Researcher: The target is a Bro-N domain-containing protein.

Target sequence: MGTPEAPEWVAADIVAVLYPTYAKTSRAKVWANVRSEWKGMHKVHTHGTTQMIVTLFEPGLYHLITRSKSPLAIPFQKWVFEEVLPSIRKSGSYSGNCLWGRRTLSLLLIKLIKILY

Starting binder: SRELIERGEALVNDPNLSDREFERYMRELIRNYPKVERKEDAVLLFMTFMKLGMKYIPSMPGAMARLTRRFMRADDELQERLARQ

This is the structural model for those sequences.
């Protein structure tokens, strides 16, 4: 959902995967703490009804991934905290020898996140 | 898939990993990745691919470009299979 440059994910789908102990009626509590500028709102018509669907922009997704204790989120957390951010601190960039161009790395990250839902 | 995950983690941390051993593991990873049943295992293997790739891009750029394309196709296959479930 969204575009490759500004992707959006349905918040309920992400919460169902990353926070499996929350019942359907409680899932909104999980994304309530995500900053409003990191969320979107869409009207969706299904079978004659209109529903409001909350989506997450990319920062909102990362916020929920970093808070999750799910085994699905932990490899991503460790990679960001143990490798990506330290590399940026030490040398000003991650993959400063980047034969993976910015487009390829973005596509890989989008694919990884898509496994989650 | 557990054996492949454990081997991958060991290789990521191996400062003396040879190019031959790296390519052998990556070919095995690409072959088996689309067959993975559990999402948790798929995420771990995907992360293993990224970590090893980032480690070896500077020394093997042509091979990494080819391996990346093949892995992307393998992930397409996995994603299509999961979508049918």
């Amino acid at each position: 959902m969204g575009t490759p440059e500004a992707p959006e994910w349905v918040a309920a789908d992400i919460v169902a995967v990353l926070y499996p102990t929350y019942a359907k009626t409680s899932r909104a509590k999980v994304w309530a703490n995500v900053r409003s500028e990191w969320k979107g709102m869409h009207k969706v018509h299904t079978h004659g009804t209109t529903q409001m669907i909350v989506t997450l922009f990319e920062p909102g997704l990362y916020h929920l991934i970093t808070r999750s204790k799910s085994p699905l989120a932990i490899p991503f957390q460790k990679w960001v905290f143990e490798e990506v951010l330290p590399s940026i601190r030490k040398s000003g960039s991650y993959s400063g020898n980047c034969l993976w161009g910015r487009r390829t790395l973005s596509l890989l990250l989008i694919k990884l996140i898509k496994i989650l839902y | 898939s557990r054996e492949l995950i454990e081997r991958g983690e060991a290789l990521v941390n191996d400062p003396n990993l040879s190019d031959r051993e790296f390519e052998r593991y990556m070919r095995e990873l690409i072959r088996n990745y689309p067959k993975v049943e559990r999402k948790e295992d798929a995420v771990l293997l995907f992360m293993t691919f990224m970590k090893l790739g980032m480690k070896y891009i500077p020394s093997m750029p042509g091979a990494m470009a080819r391996l990346t394309r093949r892995f992307m196709r393998a992930d397409d296959e996995l994603q299509e299979r999961l979508a049918r479930q």

Modeller: Every structure and binding effect discussed here is computed, not measured.

Researcher: Judge the binder variant with F to M at position 46 and Q to S at position 79: does binding drop?

Modeller: Yes, predicted binding drops. Binder F46, in helix 3, lies against target L108, K111, L112 and I115, while Q79, in helix 4, hydrogen-bonds to the target's K111 backbone. The variant cannot be placed reliably, and neither swap can be blamed alone.

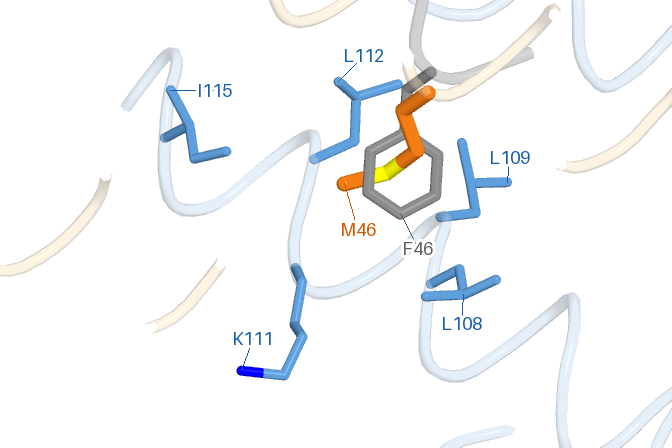
F to M at position 46, old side chain gray and new orange, with target L108, K111, L112 and I115 in blue. Throughout, dashed lines are the polar contacts of just the one model drawn; a bond that most other predictions lack is treated as absent in the text.

Researcher: With P to V at position 61 and Q to R at position 79, is the binder a weaker or stronger partner?

Modeller: Much weaker, the prediction suggests, with no dependable pose. The binder's loop residue P61 touches target L99. Valine may loosen that loop, and arginine may be repelled by target K111 and K114.

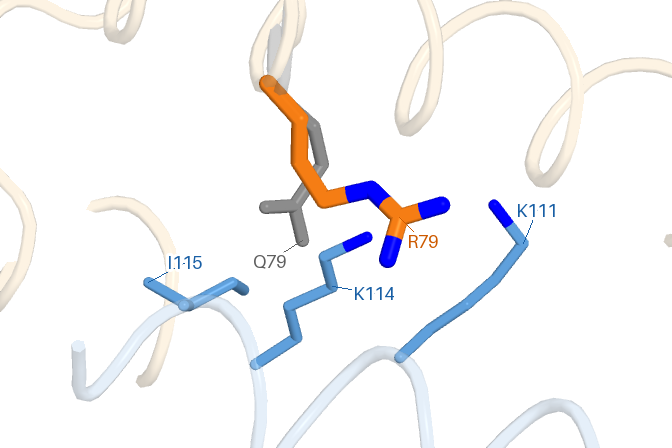
Q to R at position 79, overlaid on the earlier pose beside target K111 and K114.

Researcher: Do E to A at position 40 and F to W at position 46 disrupt association?

Modeller: Yes, modelled association is severely disrupted, and the new contacts are uncertain. Alanine may lose binder E40's contact with target L72, and tryptophan may be too bulky between target L108 and L112.

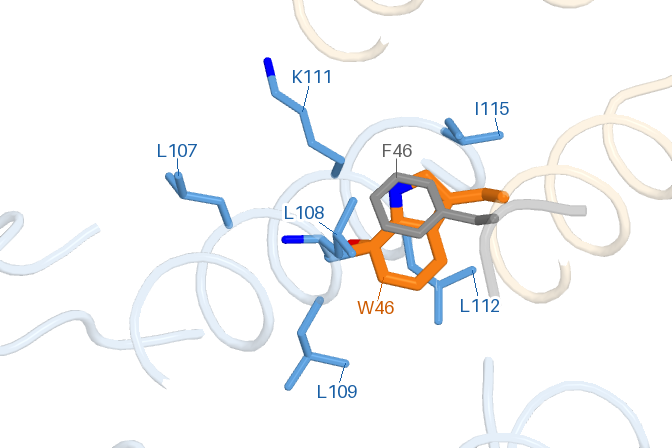
F to W at position 46, with target L108, K111 and L112.

Researcher: Are M to E at position 54 and Q to A at position 79 likely to make the binder stickier?

Modeller: No, it is predicted to be far less sticky, its placement unresolved. Binder M54 rests against target Y94, S95 and W100, a largely aromatic patch that probably disfavors a charge. Alanine also cannot make Q79's side-chain hydrogen bond.

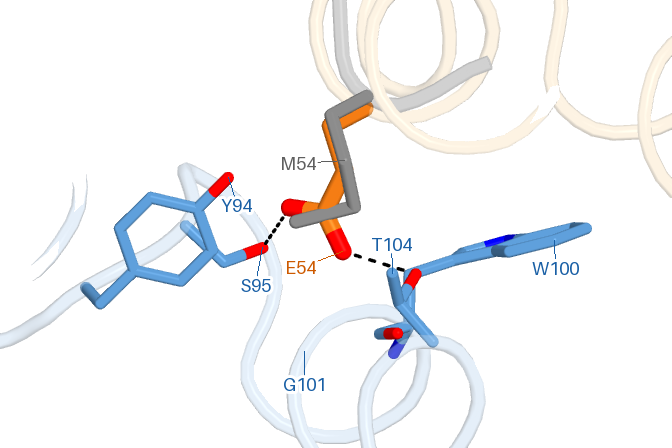
M to E at position 54, with target Y94, S95 and W100.

Researcher: Judge M to L at position 50 with D to Q at position 75: does binding drop?

Modeller: No, predicted binding climbs, and this becomes the working design. Binder M50 touched target L109; L50 meets W100 and L108 instead, a plausible hydrophobic fit. Binder Q75 trades the aspartate's salt bridge with target K111 for a hydrogen bond to its backbone, while Q79's bond shifts to the target's K114 backbone. Either swap could be responsible.

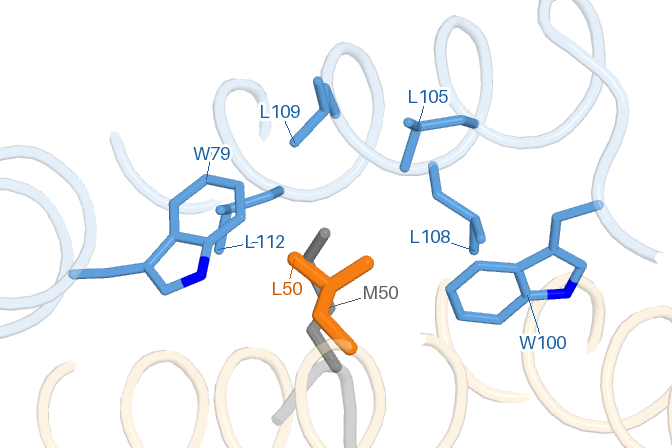
M to L at position 50, with target W100, L108 and L109.

Researcher: Do V to I at position 36 and Q to S at position 79 make a weaker or stronger partner?

Modeller: Stronger, by prediction, so both swaps carry forward. Loop position 36 makes no lasting target contact either way. The smaller S79 gives up target K114 and sits against I115. Binder Y33 also reaches I115 as K39, A42 and V43 leave it, and K39 hydrogen-bonds to the target's L116 backbone. That rearrangement may explain the gain.

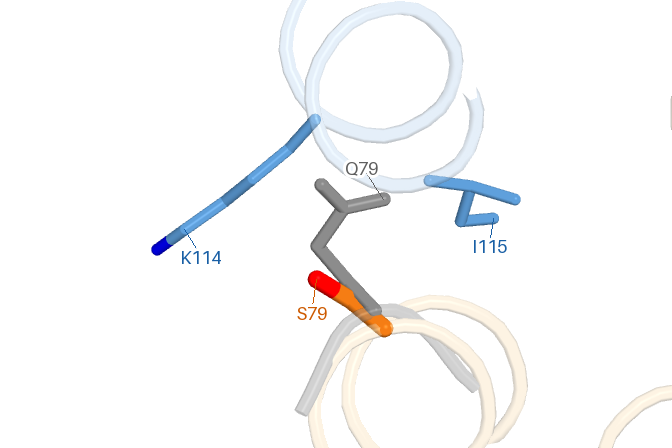
Q to S at position 79, with target K114 and I115.

Researcher: Do L to E at position 44 and F to M at position 46 disrupt association?

Modeller: Yes, computed association suffers badly. Binder L44 covers target P75, which E44 only grazes. M46 keeps target L108 and L112 but loses L109. Putting a charge beside the nonpolar proline may be costly, though the swaps are not separated.

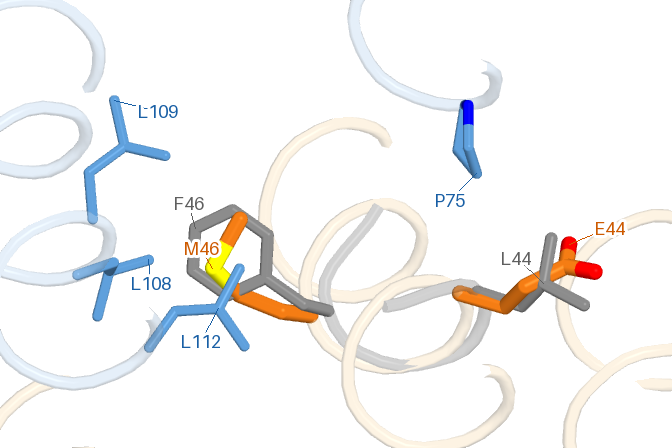
L to E at position 44 and F to M at position 46, with target P75, L108 and L112.

Researcher: Is the binder likely stickier with F to L at position 46 and G to Q at position 53?

Modeller: No, it is expected to be far less sticky, and no clear pose emerges. Binder G53 just brushes target C98 and W100, where glutamine may not fit. Leucine may also fill F46's space less well.

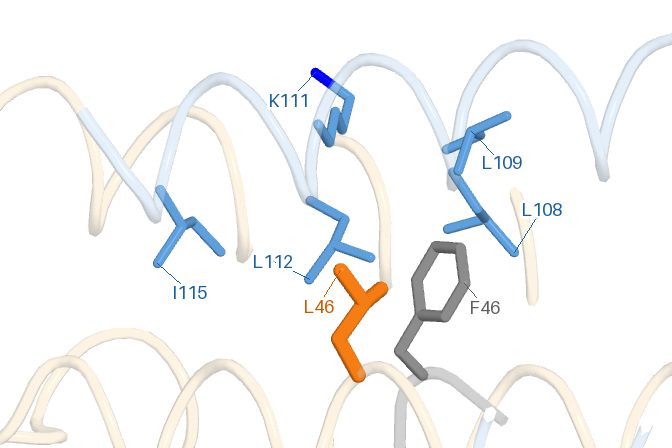
F to L at position 46, with target L108, L109 and L112.

Researcher: Judge F to Y at position 71 with Q to R at position 75: does binding drop?

Modeller: Yes, predicted binding drops steeply, leaving the pose uncertain. Binder F71 touches target L108, and Q75 now hydrogen-bonds to that leucine's backbone. Tyrosine may bury a hydroxyl, while arginine would bring positive charge near target K111.

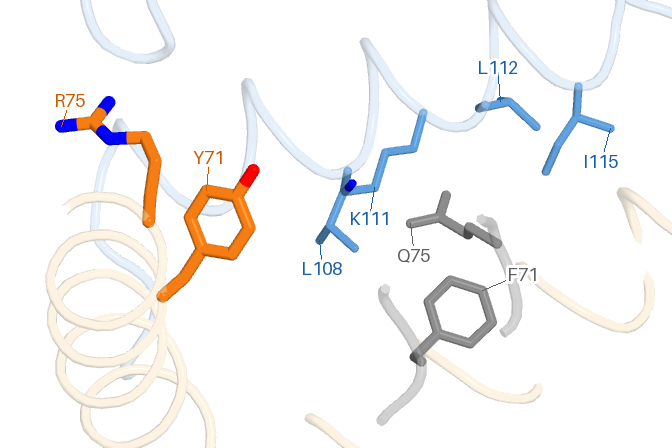
F to Y at position 71 and Q to R at position 75, overlaid on the earlier pose beside target L108 and K111.

Researcher: Is the variant with F to G at position 46 and D to S at position 76 weaker or stronger?

Modeller: Far weaker in the prediction, without a trustworthy placement. Glycine presumably leaves a hollow against target L108, L109 and L112, and serine cannot keep binder D76's salt bridge to target K111.

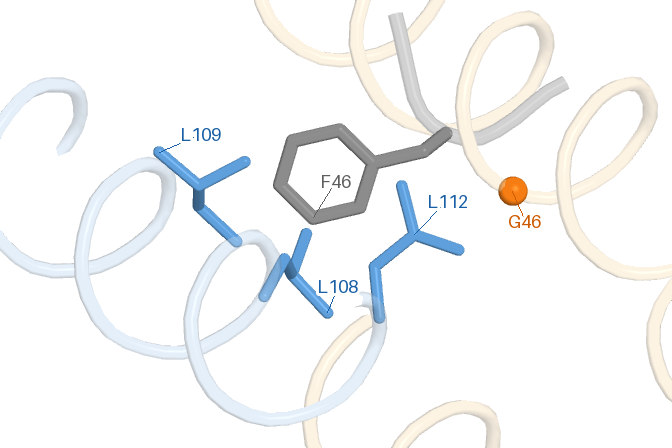
F to G at position 46, with target L108, L109 and L112.

Researcher: Do E to I at position 40 and F to M at position 46 disrupt association?

Modeller: No, predicted association is promoted, and both join the working design. I40 touches target L72 as E40 did, probably a better nonpolar match. M46 keeps target L108 and L112 but not L109, while binder V43, M47 and L50 gain target L112, P75 and L105, respectively. M46 also appeared in losing variants, so its companions seem to matter.

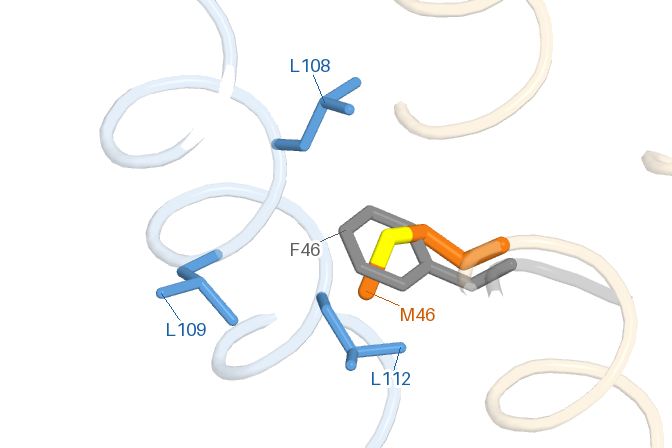
F to M at position 46, with target L108, L109 and L112.

Researcher: Are M to A at position 72 and D to P at position 76 likely to add stickiness?

Modeller: No, modelled stickiness falls sharply, with no settled pose. Alanine likely cannot match binder M72's reach across target L107, L108 and K111. Proline removes the salt-bridging aspartate and may kink helix 4.

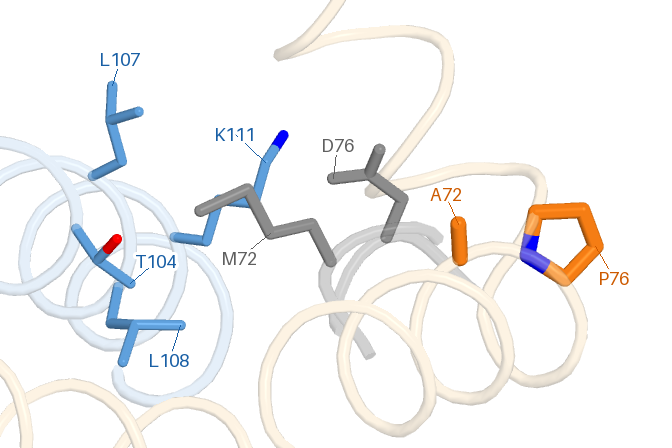
M to A at position 72 and D to P at position 76, overlaid on the earlier pose beside target L107, L108 and K111.

Researcher: Judge L to F at position 50 with S to Y at position 79: does binding drop?

Modeller: No, predicted binding holds about steady, and the working design stays unchanged. F50 keeps the leucine's contacts and adds target G101; Y79 adds target K114. Binder Y33 and I57, however, lose target I115 and N97, perhaps offsetting those gains.

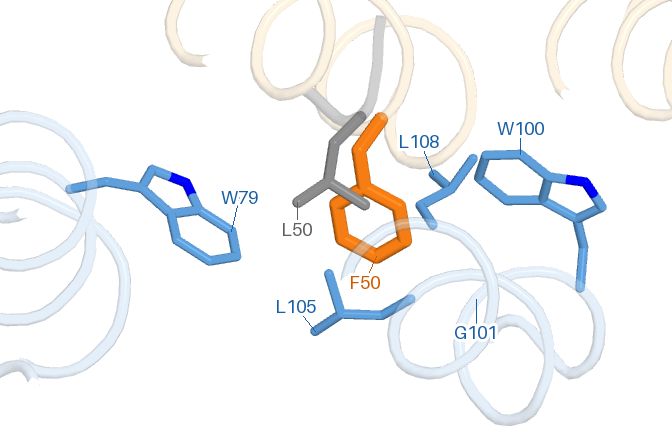
L to F at position 50, with target W79, W100 and G101.

Researcher: Do M to E at position 47 and L to F at position 50 give a weaker or stronger partner?

Modeller: Much weaker, as computed. Binder M47 nestles against target P75, F76 and W79, whereas E47 retains only W79. Since F50 was tolerated in the previous variant, the charge in this hydrophobic patch is the likelier cause.

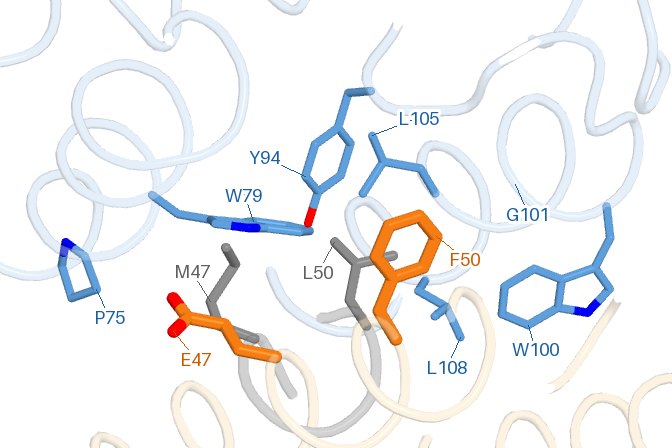
M to E at position 47 and L to F at position 50, with target P75, W79 and W100.

Researcher: Do M to E at position 72 and S to A at position 79 disrupt association?

Modeller: Yes, heavily in the prediction, and the new contacts are unclear. Glutamate probably suits target L107 and L108 poorly, despite K111 nearby. Alanine's effect on binder S79's contact with target I115 is unknown.

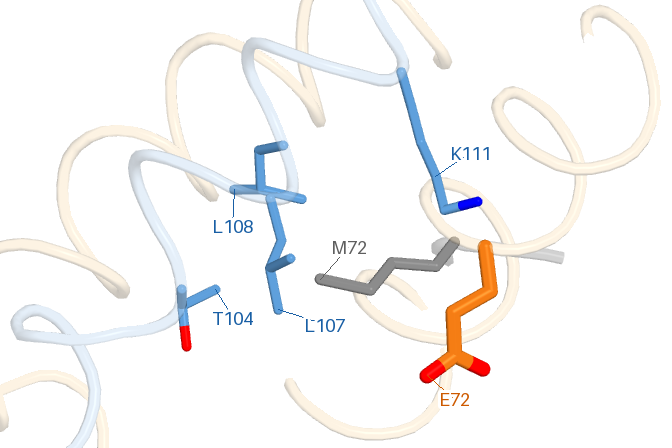
M to E at position 72, overlaid on the earlier pose beside target L107, L108 and K111.

Researcher: Are Y to L at position 56 and L to I at position 82 likely to make it stickier?

Modeller: No, it is predicted to be far less sticky and cannot be positioned reliably. Binder Y56 and L82 only skim target N97 and I115, respectively, so the contacts do not explain this loss.

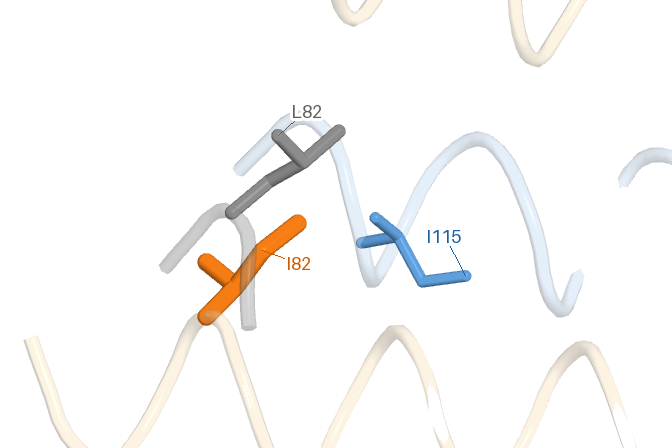
L to I at position 82, with target I115.

Researcher: Which design is best overall?

Modeller: The working design with I36, I40, M46, L50, Q75 and S79, predicted to bind far better than the start.

Final sequence: SRELIERGEALVNDPNLSDREFERYMRELIRNYPKIERKIDAVLLMMTFLKLGMKYIPSMPGAMARLTRRFMRAQDELSERLARQ

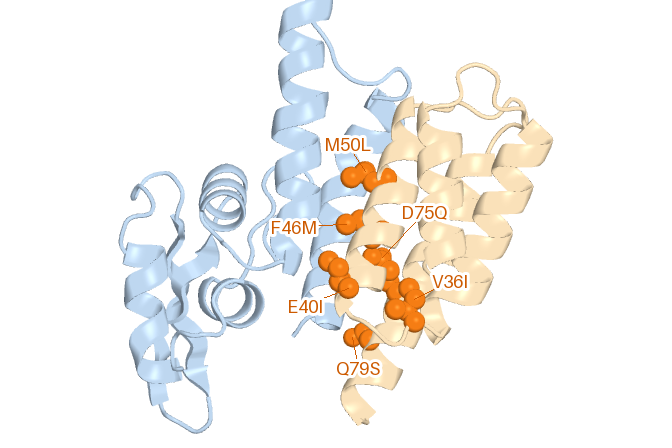
The final complex, target pale blue and binder pale orange, with changed side chains as orange spheres.

Researcher: What does this target want from a binder?

Modeller: The predictions favor a hydrophobic face on binder helix 3: I40 against target L72, L44 against P75, M46 against L108 and L112, M47 against P75, F76 and W79, L50 against W79, W100 and nearby leucines, and M54 against Y94 and W100. On helix 4, they favor nonpolar F71 and M72 over target L108, neutral Q75 bonding to its backbone, acidic D76 pairing with target K111, and a small S79 beside target I115, though tyrosine appears tolerated there.

They disfavor variants with glutamate at binder positions 44, 47, 54 or 72, arginine at 75 or 79, glycine, leucine or tryptophan at 46, glutamine at 53, or proline at 76. Because the swaps come in pairs, each single-position preference remains an inference.